A glutamate juts from a helix of this bacterial protein-tyrosine-phosphatase, a negative charge with a tyrosine next door and nonpolar side chains around it. That patch is the target site for an antibody Fv, the paired variable domains of a heavy and a light chain.

Target sequence: MKSFLFVCLGNICRSPTAEAVFKFQAKQAGYDFKVSSAGTGAWHEGEPPDERSIKAGMKRGYDFQGQISRKISQKDFLEYDYILAMDKSNYQDLIMMCPEYLVPKISLFLNFSTGSRLDEVPDPYYGGKDGFNDVLDLIEQASEGLILSLN

Starting antibody: VH: EVQLQQSGPGLVKPSQTLSLTCAISGDSITSSPSILNWIRQSPSRGLEWLGRTFIGPVQGNDYAVSVKSRITINPDTSKNQFSLQLNSVTPEDTAVYYCARLTFIQGIGEPLTVREVWGQGTMVTVSS VL: QAVVTQPASVSGSPGQSITISCTGTSSDDGIIEFISWYQQHPGKAPKLIIYEVSKRPSGISYRFSGSKSGNTASLTISGLQAEDEANYYCSSDGGGMSFGGGTKVTVL

Modelled complex:
């Protein structure tokens, strides 16, 4: 059983959305994966996902139930086969913490996208409503590409 | 066969900058994601990791706390090399210095494995 | 201060198995999960022989094996040979590398 960890800064906007979208799409493709998310920072630990992310995702049928923000730990590098960074800052933070022999587990999530020229999921936290839908579009596309790459 | 060849002075005066170069042959520094390390060894300190730089989608440096204020590691992809600069040296920096390159190898349908190659070592004495 | 400790020396006769320990200096469970082992002959650079506790890089003899139990990782050399006489170092990597003090292996 393959395992996937989605990582952003706070684990309240981008990575919870990636977790929800990927769980849904993987299930639709007939997979039963271990899927979670985490943040490189800790100041939202214990909080649910941002309500704006939840609202945008639920409108498209995604389930965020039970998600609670947490900071990534050293055990996560052992426990997960794929560690998917939302942006280059997340990627850089991860390689700084990661034991060097496990660094290949870390990828930029949008590298799996087949149609996007962007390589980073923008942080919608300080933006308007359209930012959350734009993030969701990018996440859906990259999640689709990731699932296709598993065949 | 991938090899690392070190070069640089064997004698450096106190307060000066120690500069060493590690040249990679048999492979390109950018052909695959890799991690480039500098390590030193002395009778009193044993093996001591100094720092590393990451070659991949995002570059970054990670330096040992003990030398963080004085160290710089730089890749030079055009020369297929990477370097160490250690500022403000003292006799306690006397050691054999090694470079090392870690690369990740995965053939189609095969599990990931690693290859790690070390340079031959450079004895550096810090003395007036 | 060393993150891991090793015995100063271990000896064995040709054909025997020997084991070198590498013990975390704190009870942090994560340290032992990231142990590597290096072999160094006199005048030579260290060579990676085990990474991630028990994995061998390409070209490393199956005579070298790694394991862990509790807060201790172990390197086992089976079928001891004269060329195995060297210094052996463990290292841990928790976002920066730390080497143990080394163990001299003597083949009797």
């Amino acid at each position: 059983m393959k395992s996937f960890l989605f990582v952003c800064l706070g684990n309240i906007c981008r990575s919870p959305t990636a977790e929800a979208v990927f769980k849904f799409q993987a299930k639709q493709a007939g997979y039963d994966f271990k899927v979670s998310s985490a943040g490189t920072g800790a100041w939202h630990e214990g909080e649910p996902p941002d309500e704006r992310s939840i609202k945008a995702g639920m409108k498209r049928g995604y389930d965020f139930q039970g998600q609670i923000s947490r900071k990534i730990s050293q055990k996560d590098f052992l426990e997960y086969d794929y560690i998917l960074a939302m942006d280059k800052s997340n990627y850089q933070d991860l390689i700084m913490m990661c034991p060097e022999y496990l660094v290949p587990k870390i990828s930029l999530f949008l590298n799996f996208s087949t149609g996007s020229r962007l390589d980073e999921v923008p942080d919608p936290y300080y933006g308007g409503k359209d930012g959350f839908n734009d993030v969701l579009d990018l996440i859906e596309q990259a999640s689709e590409g990731l699932i296709l790459s598993l065949n | 066969e991938v090899q690392l060849q070190q070069s640089g002075p064997g004698l450096v005066k106190p307060s000066q900058t120690l500069s060493l170069t590690c040249a990679i042959s048999g492979d390109s520094i950018t052909s695959s994601p890799s991690i480039l390390n500098w390590i030193r060894q002395s009778p009193s300190r044993g093996l001591e990791w100094l720092g590393r730089t990451f070659i991949g989608p995002v570059q970054g440096n990670d330096y040992a706390v003990s030398v963080k204020s004085r160290i710089t590691i730089n890749p030079d992809t055009s020369k297929n090399q990477f370097s160490l600069q250690l500022n403000s040296v003292t006799p306690e920096d006397t050691a054999v210095y090694y470079c090392a390159r870690l690369t990740f190898i995965q053939g189609i349908g095969e599990p990931l494995t690693v290859r790690e190659v070390w340079g031959q070592g450079t004895m550096v004495t810090v003395s007036s | 201060q060393a993150v891991v400790t090793q015995p100063a020396s271990v000896s064995g006769s040709p054909g025997q198995s020997i084991t070198i320990s590498c013990t975390g200096t704190s009870s942090d469970d994560g340290i032992i999960e990231f142990i590597s082992w290096y072999q160094q002959h006199p005048g030579k650079a260290p060579k990676l022989i085990i990474y991630e506790v028990s994995k061998r890089p390409s070209g490393i003899s199956y005579r070298f094996s790694g394991s862990k139990s509790g807060n201790t990782a172990s390197l086992t050399i089976s079928g001891l040979q004269a060329e195995d006489e060297a210094n052996y170092y463990c290292s841990s990597d928790g976002g920066g590398m730390s080497f143990g003090g080394g163990t001299k292996v003597t083949v009797l």

Residues are numbered sequentially along each chain, not by an antibody scheme, and the target's glutamate and tyrosine are E100 and Y101. Every structure and binding outcome here is computed, not measured.

## Round 1: light-chain F34A

Light-chain F34, in CDR-L1, lies against target Q74, L78, P99 and L102, and F34A removes its ring. What this does to predicted binding is leave it about as is, so the starting design stays.

Alanine reaches only target P99, but the light-chain backbone gains hydrogen bonds to target Q74 and M97, which may compensate.

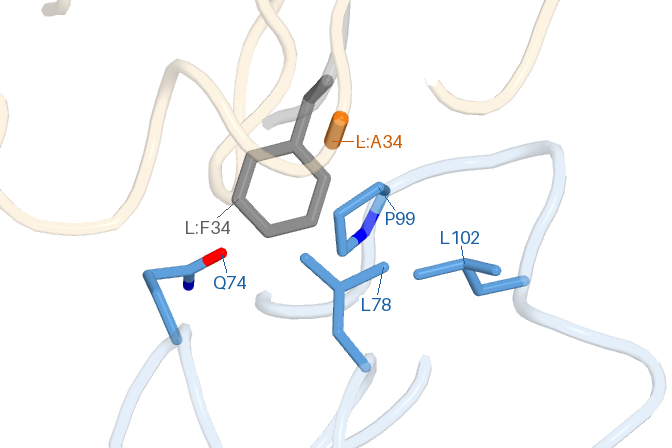
Light-chain F34A with target Q74, L78, P99 and L102, showing the old side chain in gray, the new one in orange and the target in blue. In every panel, a dashed line is a polar contact in that particular model; the description keeps to bonds found in a majority of the models.

## Round 2: heavy-chain G60A

Heavy-chain G60, in CDR-H2, only grazes target Q92. In the model, G60A appears to boost binding, and it becomes part of the best design so far.

The added methyl rests against target Q92 and I95. It probably fills a small gap, and may also steady the loop, since alanine is less flexible than glycine.

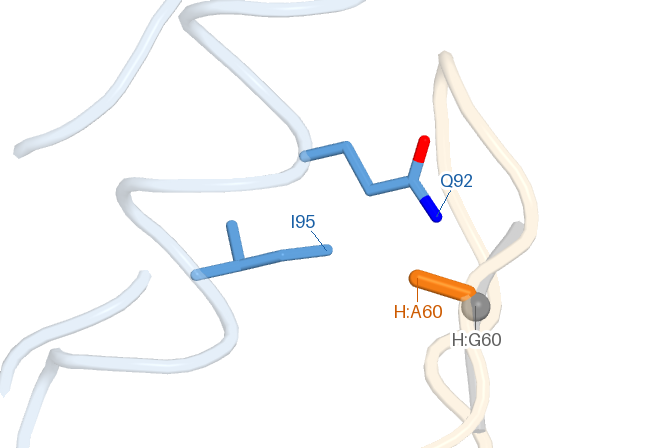
Heavy-chain G60A with target Q92 and I95.

## Round 3: heavy-chain F104Y

Heavy-chain F104, in CDR-H3, contacts target Y101 and P104. Introduced into the best design so far, F104Y produces no net change in predicted binding and is set aside.

Tyrosine keeps those contacts, and its hydroxyl hydrogen-bonds to the target E100 backbone. Meanwhile heavy-chain I35 loses touch with target V103, perhaps cancelling the benefit.

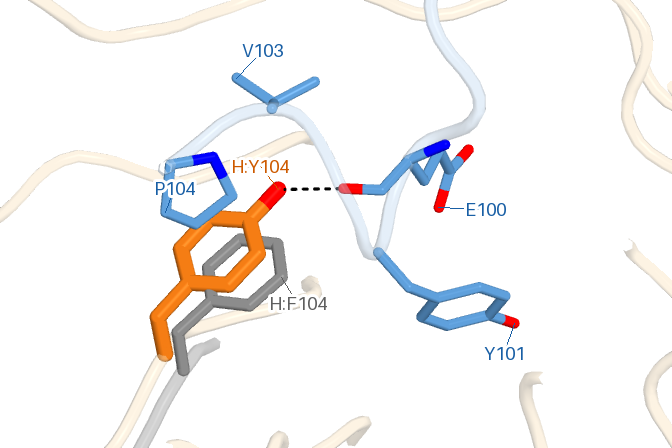
Heavy-chain F104Y with target E100, Y101, V103 and P104.

## Round 4: heavy-chain L102Y and F104V, light-chain D93Q

Heavy-chain L102 touches target E100 and Y101, while heavy-chain F104 covers Y101 and P104. Light-chain D93 meets target P99 and hydrogen-bonds to the E100 backbone, despite their like charges. What the mutations do to predicted binding is weaken it sharply, and they are dropped.

Valine loses target Y101, and glutamine trades the aspartate's contacts for one with Y101. Heavy-chain V114 and light-chain Y38 also let go of that tyrosine, so disruption around it is a plausible cause.

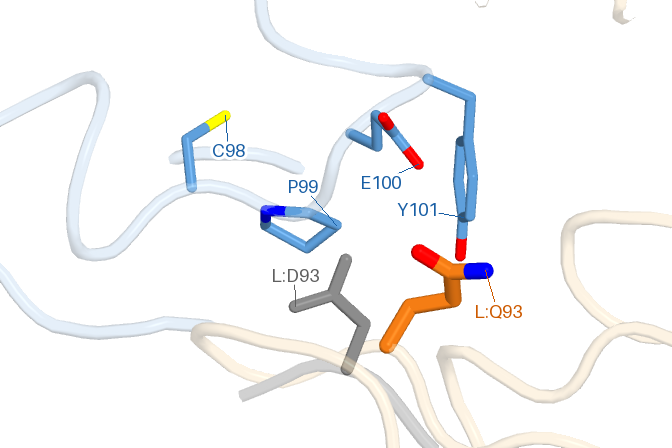
Light-chain D93Q with target C98, P99, E100 and Y101.

## Round 5: heavy-chain I35F, F104Y and E116R

On the heavy chain, I35 touches target E100 and V103, F104 touches target Y101 and P104, and E116 holds a negative charge near target E100. Together, the mutations appear to boost modelled binding, and all are carried forward.

Arginine forms a salt bridge with target E100 and a hydrogen bond to Y101. The new phenylalanine extends to target I95, and the tyrosine again bonds to the E100 backbone. Turning repulsion into attraction is an appealing explanation, especially as F104Y alone was neutral, but the contributions cannot be separated.

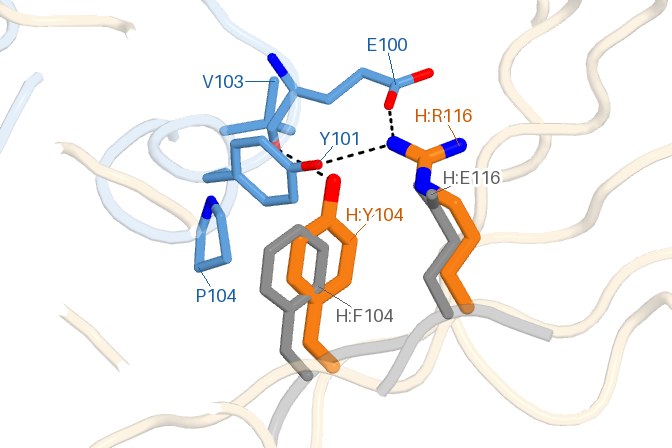
Heavy-chain F104Y and E116R with target E100, Y101, V103 and P104.

## Round 6: heavy-chain P57F, A60G and V114L

Heavy-chain P57, A60 and V114 rest against target Y91, I95 and Y101, respectively. Added to the best design so far, these mutations produce a loss in predicted binding and are discarded.

Phenylalanine spreads across target K88, Y91 and L108, and leucine keeps Y101, but glycine gives up I95. Undoing the helpful alanine probably contributes, as may losing proline's rigidity in the same loop.

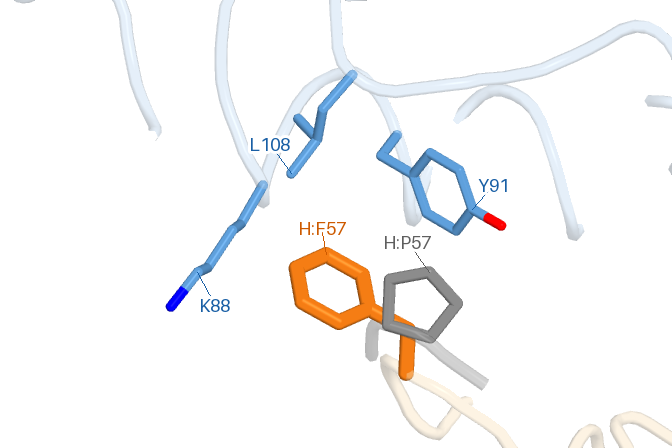
Heavy-chain P57F with target K88, Y91 and L108.

## Round 7: heavy-chain F35L, F54Y and V58A

Heavy-chain F35 contacts target I95, E100 and V103. In CDR-H2, F54 covers target Y91, I95 and V103, and V58 covers target K88, Y91 and Q92. The combined effect on computed binding is to weaken it, so none is kept.

The new tyrosine hydrogen-bonds to target Y91, but leucine retains only E100 and alanine only Y91. Smaller side chains likely give up more in packing than new hydrogen bonds repay.

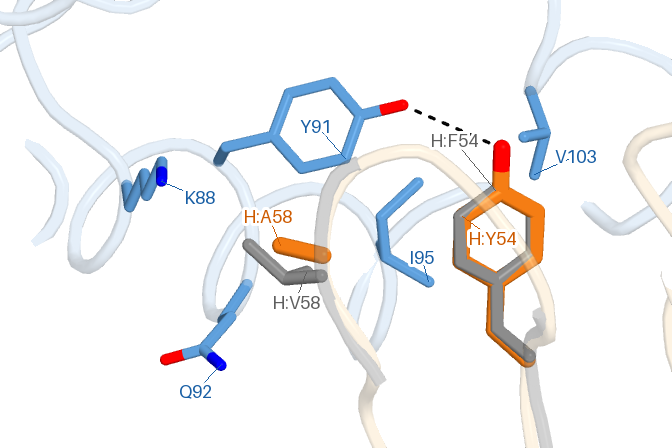
Heavy-chain F54Y and V58A with target K88, Y91, Q92, I95 and V103.

## Round 8: light-chain G30V

Light-chain G30, in CDR-L1, has no consistent contact with the target. By the prediction, G30V appears to be neutral, and glycine stays.

Valine does reach target Q74 and K75, but these flexible, polar residues may offer little reward for a nonpolar partner.

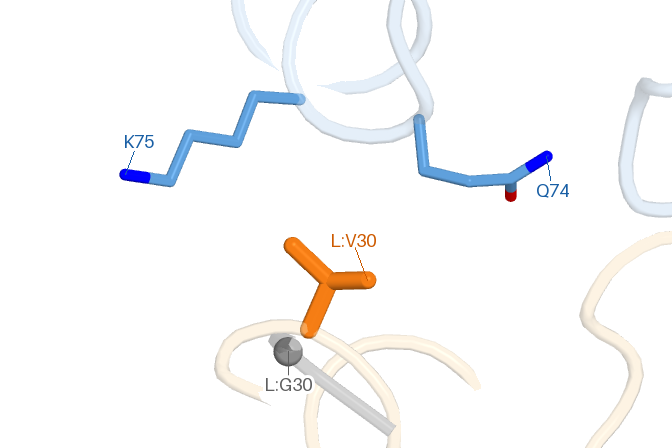
Light-chain G30V with target Q74 and K75.

## Round 9: heavy-chain R52E, light-chain F34M and M97I

Heavy-chain R52 forms a salt bridge with target E100, which light-chain M97 just brushes. Light-chain F34 spans target Q74, L78, P99 and L102. In the best design so far, the mutations produce a large loss in predicted binding and are rejected.

The new glutamate puts a like charge beside target E100, and that repulsion is the likeliest cause. Methionine keeps the ring's contacts except target Q74, and isoleucine stays marginal.

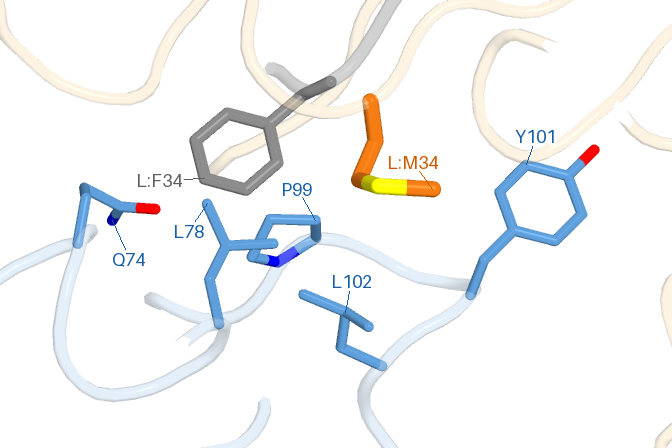
Light-chain F34M with target Q74, L78, P99, Y101 and L102.

## Round 10: heavy-chain N61Y and R116H, light-chain F34D

Heavy-chain N61 skims target M96, heavy-chain R116 bonds to target E100 and Y101, and light-chain F34 covers the patch around target L78 and L102. What this set does to modelled binding is weaken it greatly, so it goes no further.

Histidine, shorter and usually uncharged, loses arginine's salt bridge and hydrogen bond. Aspartate keeps only target P99 and brings charge to a largely nonpolar patch. Either could be costly, while the new tyrosine hardly engages.

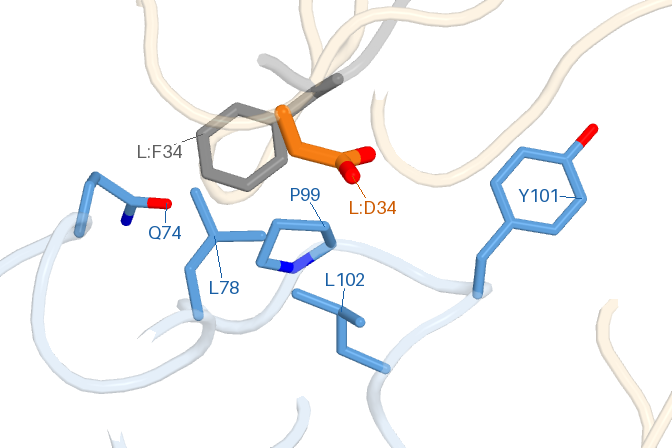
Light-chain F34D with target Q74, L78, P99, Y101 and L102.

## Round 11: light-chain I35V

Light-chain I35 sits in CDR-L1 without any lasting target contact. In the calculation, I35V appears to be neutral for binding and is not adopted.

Valine makes no stable contact either, so the missing methyl probably goes unnoticed at the interface.

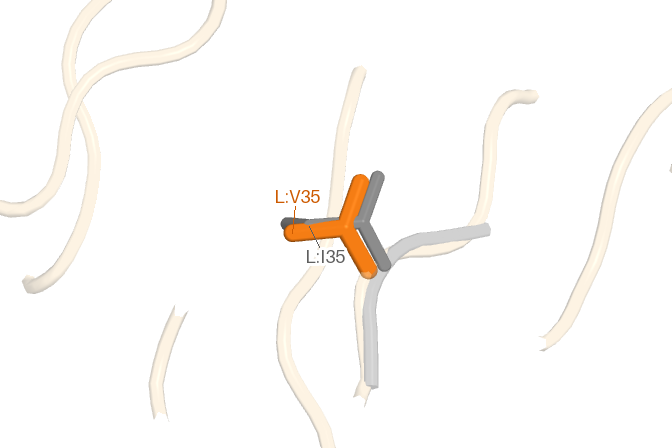
Light-chain I35V, with no target residue near enough to draw.

## Round 12: light-chain E33D

Light-chain E33 leans on target L78. Shortening it with E33D produces no net change in predicted binding, and glutamate remains.

Aspartate carries the same charge and still reaches target L78, which suggests some tolerance for length here.

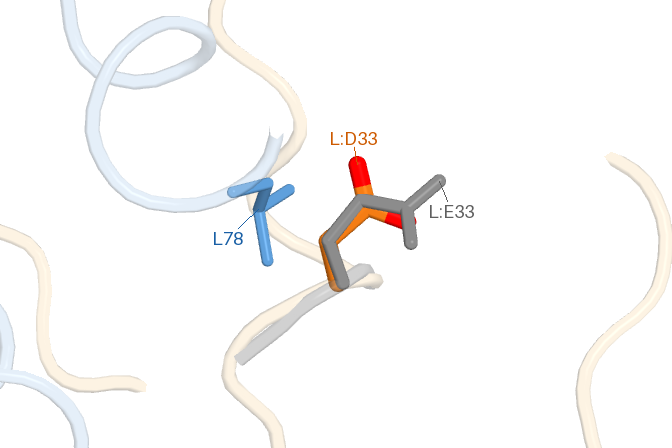
Light-chain E33D with target L78.

## Round 13: heavy-chain N37K

Heavy-chain N37, in CDR-H1, hydrogen-bonds to target E100. What N37K does to expected binding is leave it essentially unchanged, so asparagine stays.

Lysine gains a salt bridge with target E100, but heavy-chain R116 loses its own. The positive side chains seem to compete for the same carboxylate.

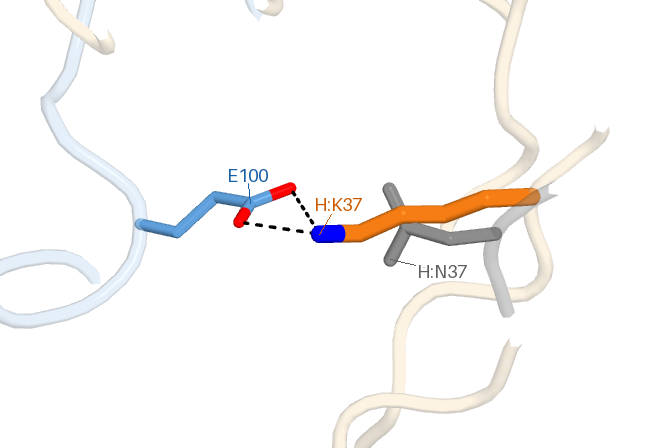
Heavy-chain N37K with target E100.

## Round 14: heavy-chain R52K and R116K, light-chain Y51K

Heavy-chain R52 and R116 both pair with target E100. The latter also hydrogen-bonds to target Y101, against which light-chain Y51 rests. In the model, the lysines appear to compromise binding severely, and they are abandoned.

The salt bridges survive, but target Y101 loses its contact with light-chain position 51 and its hydrogen bonds to heavy-chain position 116 and light-chain Y38. Preserving charge is apparently not enough when that tyrosine loses its partners.

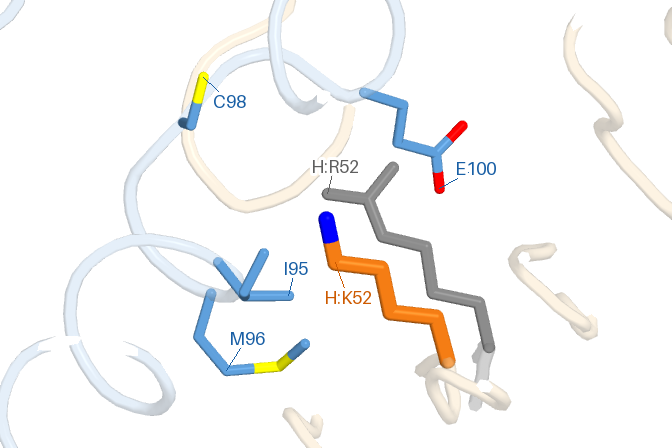
Heavy-chain R52K with target I95, M96, C98 and E100.

## Round 15: light-chain G94Q

Light-chain G94, in CDR-L3, lightly brushes target Q74 and M97. Placed in the best design so far, G94Q produces no real change in computed binding and is left out.

Glutamine settles against target Q74. As in round 8, extra contact there seems to be worth little.

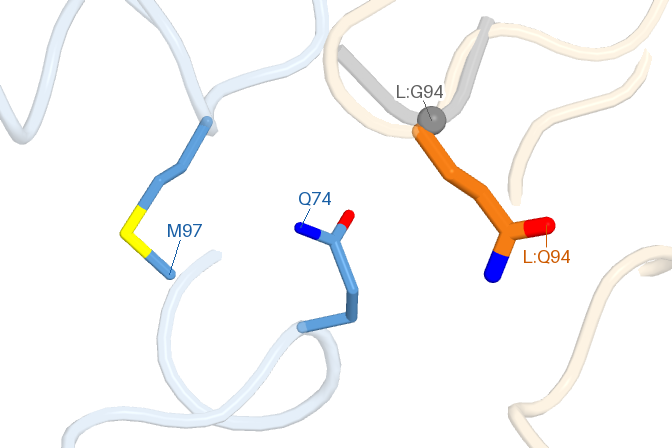
Light-chain G94Q with target Q74 and M97.

## Round 16: heavy-chain F35W, light-chain G95I and M97K

Heavy-chain F35 lies against target I95, E100 and V103. Light-chain G95 only skims target M96, M97 and C98, and light-chain M97 grazes target E100. What these mutations do to predicted binding is strengthen it, and all join the best design so far.

Tryptophan contacts target I95, M96 and E100 and hydrogen-bonds to the I95 backbone, which phenylalanine's ring cannot do. The new light-chain residues make little or no contact, so tryptophan is the likely contributor, though it is not tested alone. The gain comes even as heavy-chain R52 loses its salt bridge.

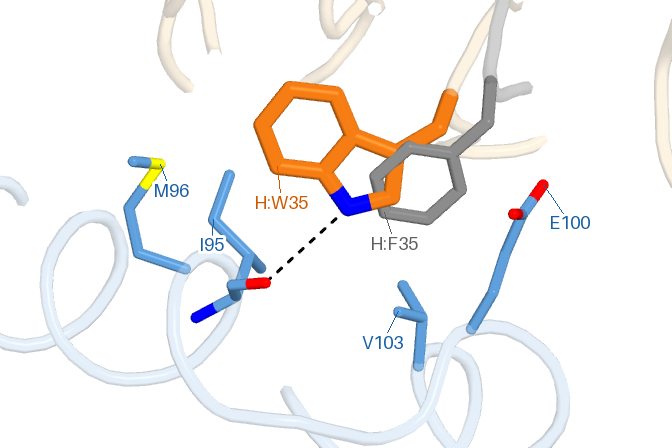
Heavy-chain F35W with target I95, M96, E100 and V103.

## Round 17: light-chain E52M

Light-chain E52, in CDR-L2, touches target L78 and Y101. E52M appears to be neutral for modelled binding and is not retained.

Methionine keeps target Y101 and swaps L78 for L102, while light-chain S36 gains a hydrogen bond to target Y101. It looks like an even trade.

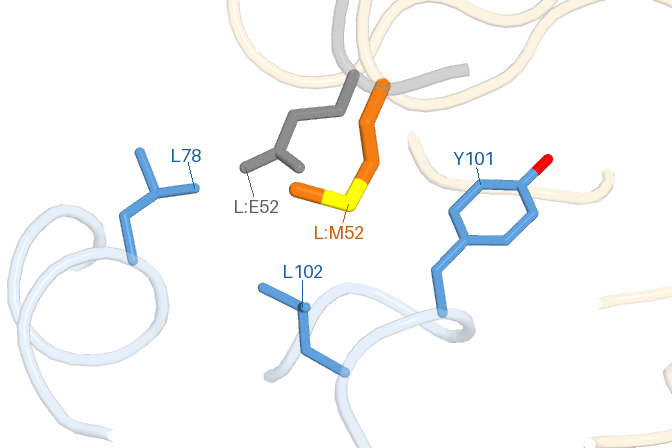
Light-chain E52M with target L78, Y101 and L102.

## What this target wants

The best design overall comes from round 16. It carries heavy-chain I35W, G60A, F104Y and E116R with light-chain G95I and M97K. Its predicted binding is far better than the starting antibody's, and its interface is modelled with confidence.

Final antibody: VH: EVQLQQSGPGLVKPSQTLSLTCAISGDSITSSPSWLNWIRQSPSRGLEWLGRTFIGPVQANDYAVSVKSRITINPDTSKNQFSLQLNSVTPEDTAVYYCARLTYIQGIGEPLTVRRVWGQGTMVTVSS VL: QAVVTQPASVSGSPGQSITISCTGTSSDDGIIEFISWYQQHPGKAPKLIIYEVSKRPSGISYRFSGSKSGNTASLTISGLQAEDEANYYCSSDGIGKSFGGGTKVTVL

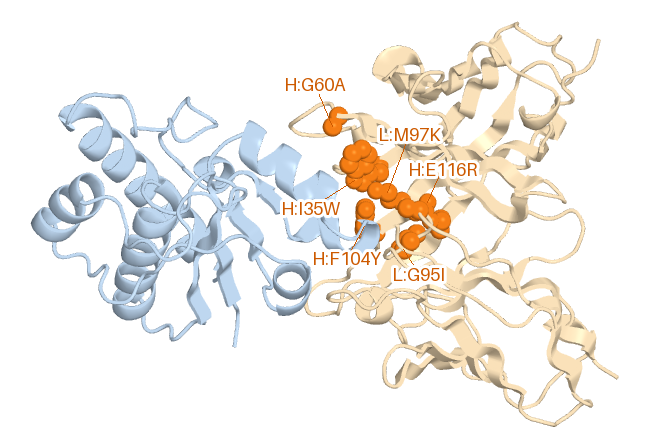
The whole final complex, with the target in pale blue, the antibody in pale orange and side chains that differ from the start as orange spheres.

The predictions favor meeting target E100 with positive charge and hydrogen-bond donors: heavy-chain R116 for the salt bridge, N37 for a hydrogen bond and Y104 for the backbone. They also favor keeping target Y101 enclosed by aromatic and aliphatic side chains, namely heavy-chain L102, Y104 and V114 and light-chain Y51.

Along the target helix from K88 to M96, the preferred heavy chain has a large aromatic at 35, ideally tryptophan, nonpolar packing from F54, P57 and V58, and alanine in place of glycine at 60. Only that alanine shows its benefit in isolation, and the other preferences are inferred from combinations.

The predictions argue against adding negative charge near target E100, stripping partners from Y101, or shrinking the side chains that cover this helix. A further positive charge at E100, or more contact with target Q74, brings no predicted gain.